Client: The target is chorismate mutase from Gemmatimonadota: MPEEEGEGAGDARRRLDDLRERIETLDDELIRLMGARREAVLEVGRLKRDLGLPVMDPAREARVVRRAAERARSQGVDEEMTRDVIWRIIASARETQEGERGWGPPDYPSRDTGSEDG

The starting nanobody is: QVQLQESGGGLVQAGSSLRLACAATGSIYRIEVMGWYRQAPGKQRGMVAIISRGGNTNYADSVKGRFTISRDNAKNTVYLQMNSLKPEDTATYYCHAVVGSPDPDSPDVTDYWGQGTQVTVSS

Co-folded model of the target and the binder:
């Protein structure tokens, strides 16, 4: 729509511009949070290496995704989209760690044929 | 109760292909992750390939480009297509599943393992 001199049209355009700026700010915060999460995950991996624990744990990853799906449902966010996003973020973190085989040495979950839960 | 049943193992010559399948049955709400692990005599069990419900995969370096994992969520079944088999692939292959709690508000999961299927690759 071409812009008109009417006060209503100028106000609507200004509000549209303001909303676009708000969205950009929210997107910036999403990226910052993804970075902070990645740093925390990398630190967990370093600590697990120091403790001789496996770096990757598919059961723990599944628990993270299930928790995120519940939180999305409770906040009115698309549950399946959230599962996809969180799995993608997890996968990206695995690729970053994979310079050293992100799944750890052979003792996860194969160190004991029974594993800790059976 | 969830049970995993592997099939498709056997004795083949190097360069051949095999397709493993693993069907999960029982009281299954949602399978979050399925995968294949293998153990050769005298070695520890190691991950071969895993796949999430949404299709995200991870492979051991030794099988990348030769093995492909896939799953059919409607049948609760995971497959491992193994091409260009080598004697080093000889092992018992175990199916693994991470099954979510029936309570969708709970993050809890339970691991299940199959009994294993033998793959033997002769030179």

Consultant: All structures and binding effects here come from computation, not measurement.

Client: Numbering sequentially along each chain, what does V33D+G100S do in the binder?

Consultant: Predicted affinity decreases sharply. In the template, our best design so far, V33 in CDR1 rests on target W87, while G100 in CDR3 grazes target R66. The variant has no reliable pose. Burying a charge against tryptophan may be costly, but either mutation could be responsible.

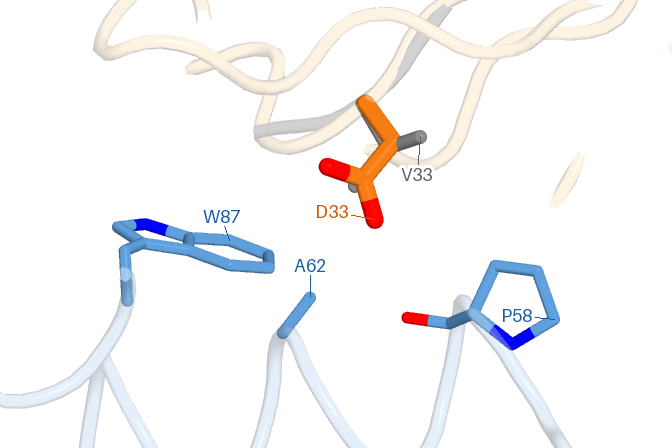
V33D overlaid on the template's pose near target P58, A62 and W87, with the old side chain gray, the new one orange and target residues blue. Here and below, any dashes link polar atoms that lie close in one sampled model; some don't hold up in repeat predictions, and the text doesn't count them.

Client: What about E32D?

Consultant: It is predicted to destabilize the complex. E32 in CDR1 lies against target A62 and R66, forming a salt bridge with the latter. Aspartate keeps the charge but is one carbon shorter, so it may lack the reach, although its placement is uncertain.

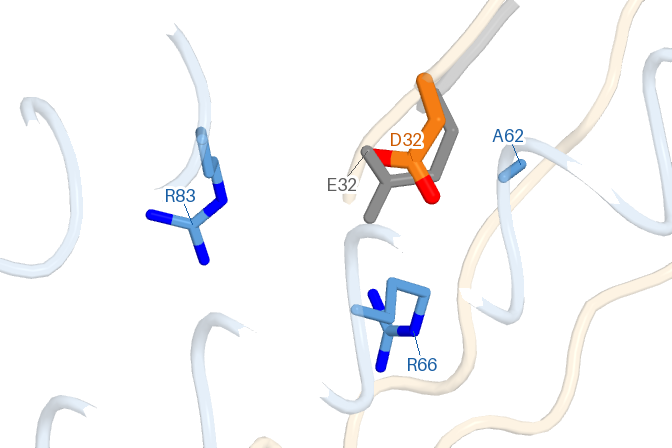
E32D beside target A62, R66 and R83.

Client: And V109F?

Consultant: There is a large decrease in predicted affinity. V109 in CDR3 nestles against A59 and R63 on a target helix. No dependable pose emerges with phenylalanine, whose ring may be too bulky for that spot.

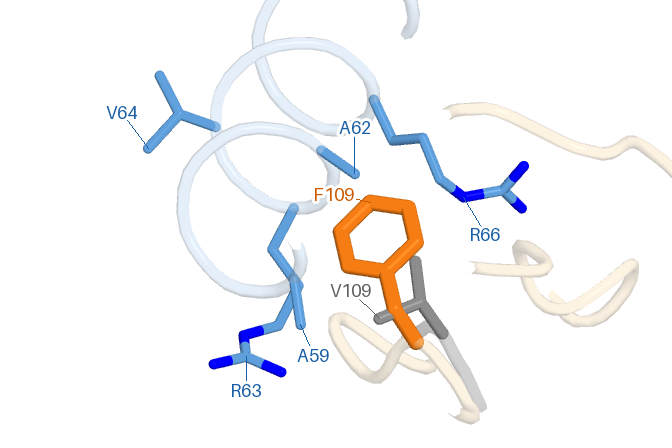
V109F overlaid on the template's pose near target A59, A62, R63 and R66.

Client: How does D108W+V109L fare?

Consultant: The pair is predicted to destabilize the complex severely. D108 in CDR3 only brushes target R66, but tryptophan removes a negative charge near that arginine and adds bulk. Leucine reshapes the side chain facing target A59 and R63. Without a trustworthy pose, these remain possible causes.

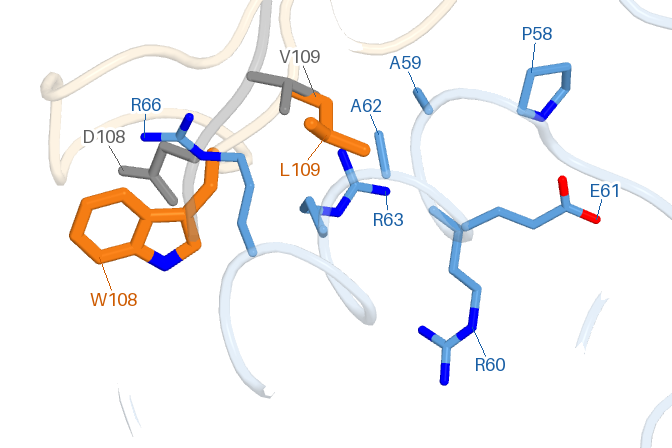
D108W+V109L overlaid on the template's pose near target A59, R63 and R66.

Client: What happens with V109R?

Consultant: Predicted affinity falls steeply, and the binder cannot be placed with confidence. A long, positive side chain replaces the compact valine next to target R63, so crowding and charge repulsion are both plausible.

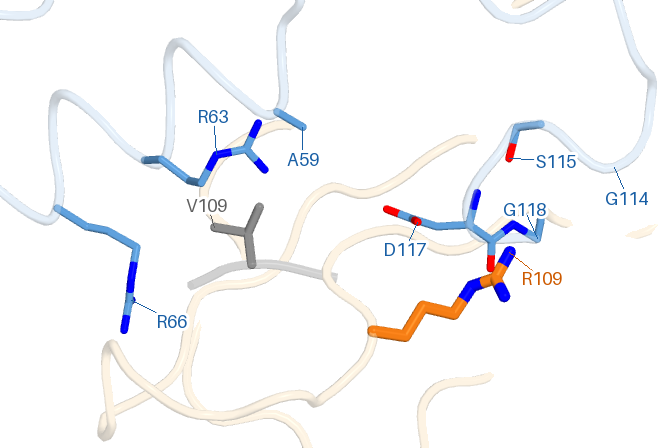
V109R overlaid on the template's pose near target A59, R63 and R66.

Client: And S52W+G100P?

Consultant: This variant is predicted to destabilize the complex greatly. The small S52 in CDR2 sits against target W87, where a second tryptophan might not fit. Proline could also restrict the CDR3 backbone near target R66. The new contacts are unresolved, and the two effects cannot be separated.

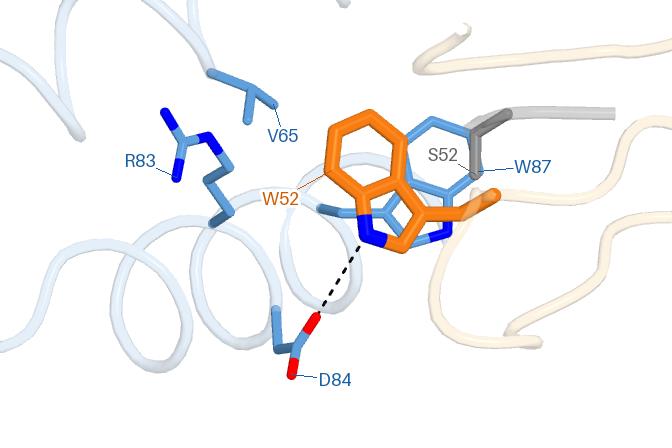
S52W among target V65, R83, D84 and W87.

Client: What does S101L+V109S do?

Consultant: It decreases predicted affinity substantially, leaving no clear pose. S101 in CDR3 hydrogen-bonds to target R66 through its backbone, which leucine could disturb indirectly. Serine at 109 offers less nonpolar surface to target A59 and R63.

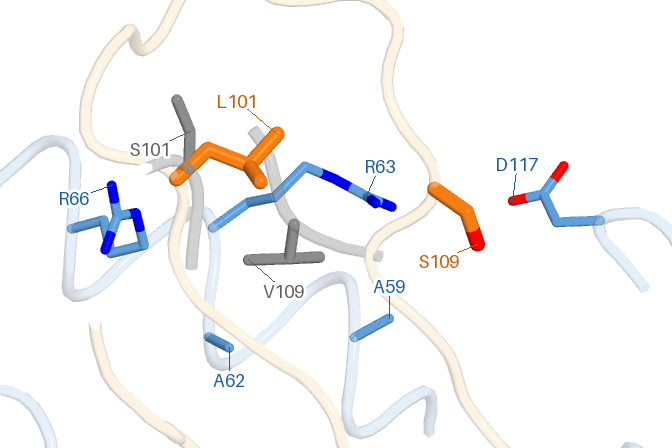
S101L+V109S overlaid on the template's pose near target A59, R63 and R66.

Client: How about G100P+D105Y?

Consultant: Strong destabilization is predicted. D105 in CDR3 forms a salt bridge with target R73 while lying against the like-charged target E70. Tyrosine would remove both attraction and repulsion, and proline may distort the loop. No reliable pose shows which matters.

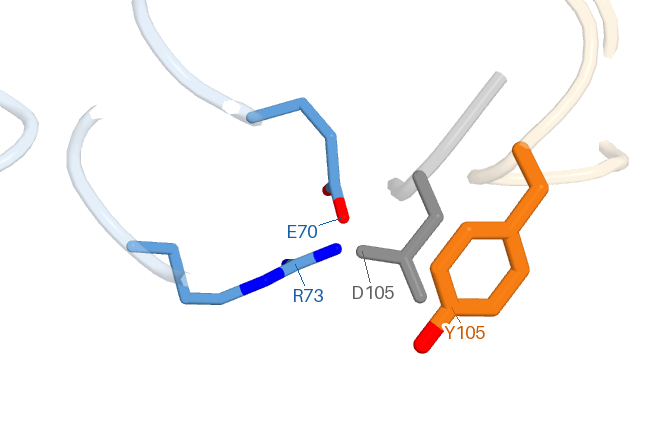
D105Y beside target E70 and R73.

Client: And V33F+V109W?

Consultant: Predicted affinity drops far below the template's. Both valines make nonpolar contacts, V33 with target W87 and V109 with target A59 and R63. Aromatic rings may overfill either site, though the variant's pose is uncertain.

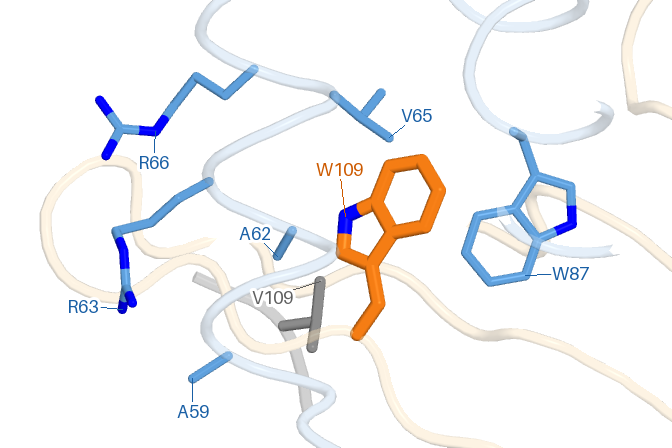
V109W with target A59, R63, R66 and W87.

Client: What about S101A+V109N?

Consultant: The complex is predicted to be much less stable, with no convincing pose. Alanine could in principle keep the backbone bond to target R66, so I suspect the polar asparagine facing target A59 and R63, but this pair cannot establish that. The starting design remains the template.

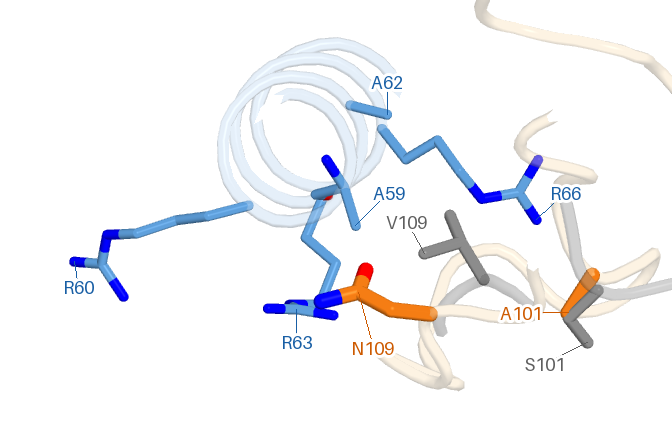
S101A+V109N overlaid on the template's pose near target A59, R63 and R66.

Client: What does G100E do?

Consultant: Predicted affinity increases. Where glycine hardly reached target R66, glutamate lies along it and forms salt bridges with both R66 and target R83. The pose shifts too. Binder E32 leaves R66 for a salt bridge with R83 and a hydrogen bond to target W87, binder R30 pairs with target E80, and binder D105 no longer sits close to target E70. Better charge pairing probably explains the gain, and this variant becomes the template.

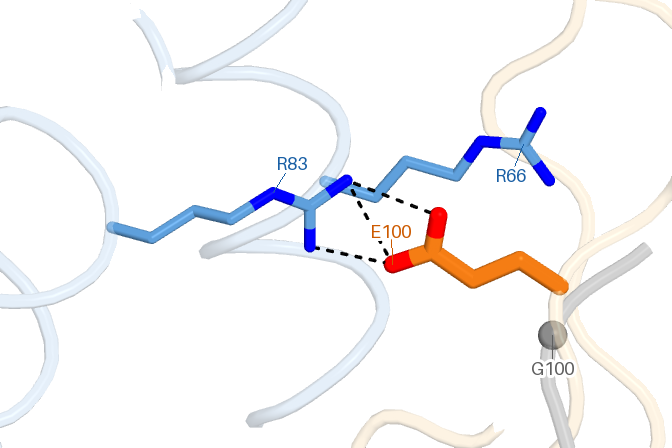
G100E with target R66 and R83.

Client: And N58S+P107N on that template?

Consultant: Together they are predicted to stabilize the complex. In CDR2, N58 only skimmed target R94, whereas serine rests against it and makes a hydrogen bond. In CDR3, P107 had glancing contacts with target R63, R66 and E70, while asparagine settles against target R67. Either closer fit could help, and both mutations are carried forward.

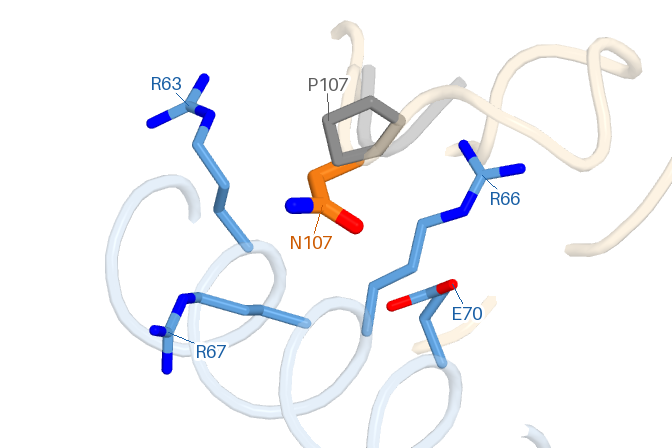
P107N near target R63, R66, R67 and E70, with the previous binder overlaid on the new pose.

Client: How does H96I+E100D fare?

Consultant: Predicted affinity decreases heavily. Position 96, at the base of CDR3, touches target P58 with either side chain, and binder V98 gains a contact there. D100 still lies against target R66 but loses the salt bridges to it and target R83. That points to aspartate's shorter reach, although H96I may contribute. The template is unchanged.

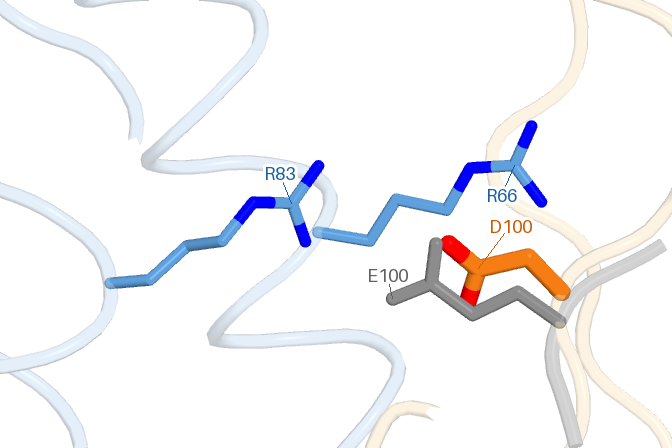
E100D with target R66 and R83.

Client: What about N56I+D111E?

Consultant: This variant increases predicted affinity and becomes the template. In CDR2, isoleucine keeps N56's contact with target W87 and adds target R88, plausibly because it suits the ring and the arginine's hydrocarbon stem. Position 111 in CDR3 touches target A59 before and after, and binder V98 gains contact with target P58. The contacts suggest a role for N56I, but neither mutation appears alone.

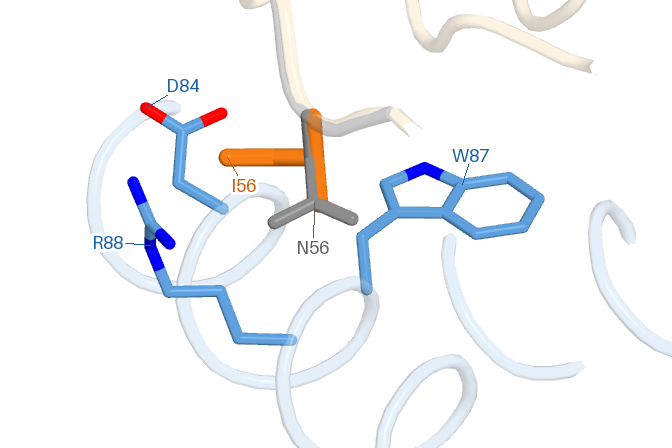
N56I near target D84, W87 and R88, with the previous binder overlaid on the new pose.

Client: And S52T+S106R?

Consultant: Predicted affinity is essentially unchanged. Threonine rests on target W87 as serine did. In CDR3, R106 loses serine's backbone hydrogen bond to target R66 and finds no lasting partner. Binder N107 gains a hydrogen bond to target R63's backbone, while binder S101 loses one to R66 and binder V98 loses contact with target A62. The contacts don't clearly explain why this balances out. Neither mutation is kept.

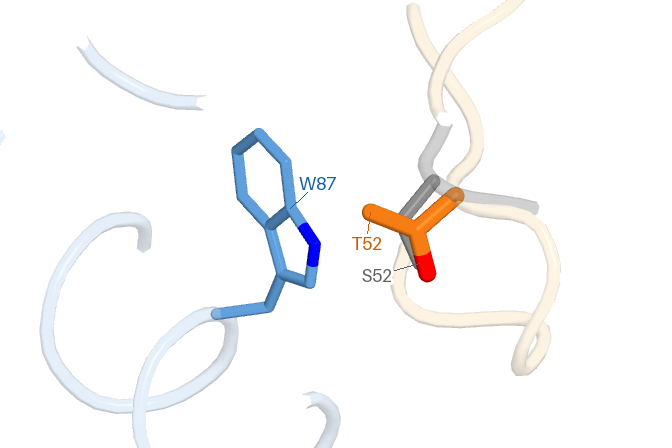
S52T beside target W87.

Client: Which design is best overall?

Consultant: The one carrying N56I+N58S+G100E+P107N+D111E. Its predicted affinity is far higher than the starting design's, with moderate confidence in the modelled interface.

Its sequence is: QVQLQESGGGLVQAGSSLRLACAATGSIYRIEVMGWYRQAPGKQRGMVAIISRGGITSYADSVKGRFTISRDNAKNTVYLQMNSLKPEDTATYYCHAVVESPDPDSNDVTEYWGQGTQVTVSS

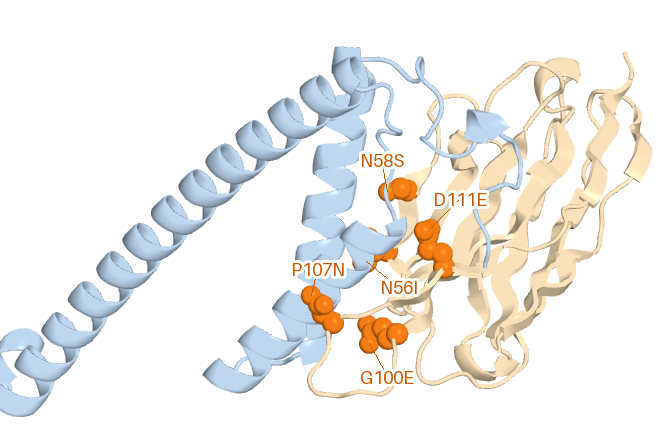
The whole final complex, with the target pale blue, the binder pale orange and the side chains that differ from the start as orange spheres.

Client: What does this target want from a binder?

Consultant: The predictions favor acidic side chains long enough to reach its arginines. The clearest case is binder E100, bridging target R66 and R83. Binder E32 also pairs with R83, and binder R30 with target E80, while the CDR3 backbone at 101, 103, 106 and 108 hydrogen-bonds to R66.

They also favor modestly sized side chains against the helices: binder V33, I56 and serine or perhaps threonine at 52 around target W87, and binder V98 and V109 around target A59. Small polar residues appear to suit binder positions 58 and 107, with serine bonding to target R94 and asparagine lying against target R63 and R66 in the final model.

The predictions argue against shortening E32, probably against shortening E100, and against replacing V109, especially with phenylalanine or arginine. Aspartate or phenylalanine at 33, tryptophan at 52 and proline at 100 also look unfavorable, though that evidence comes only from paired mutations.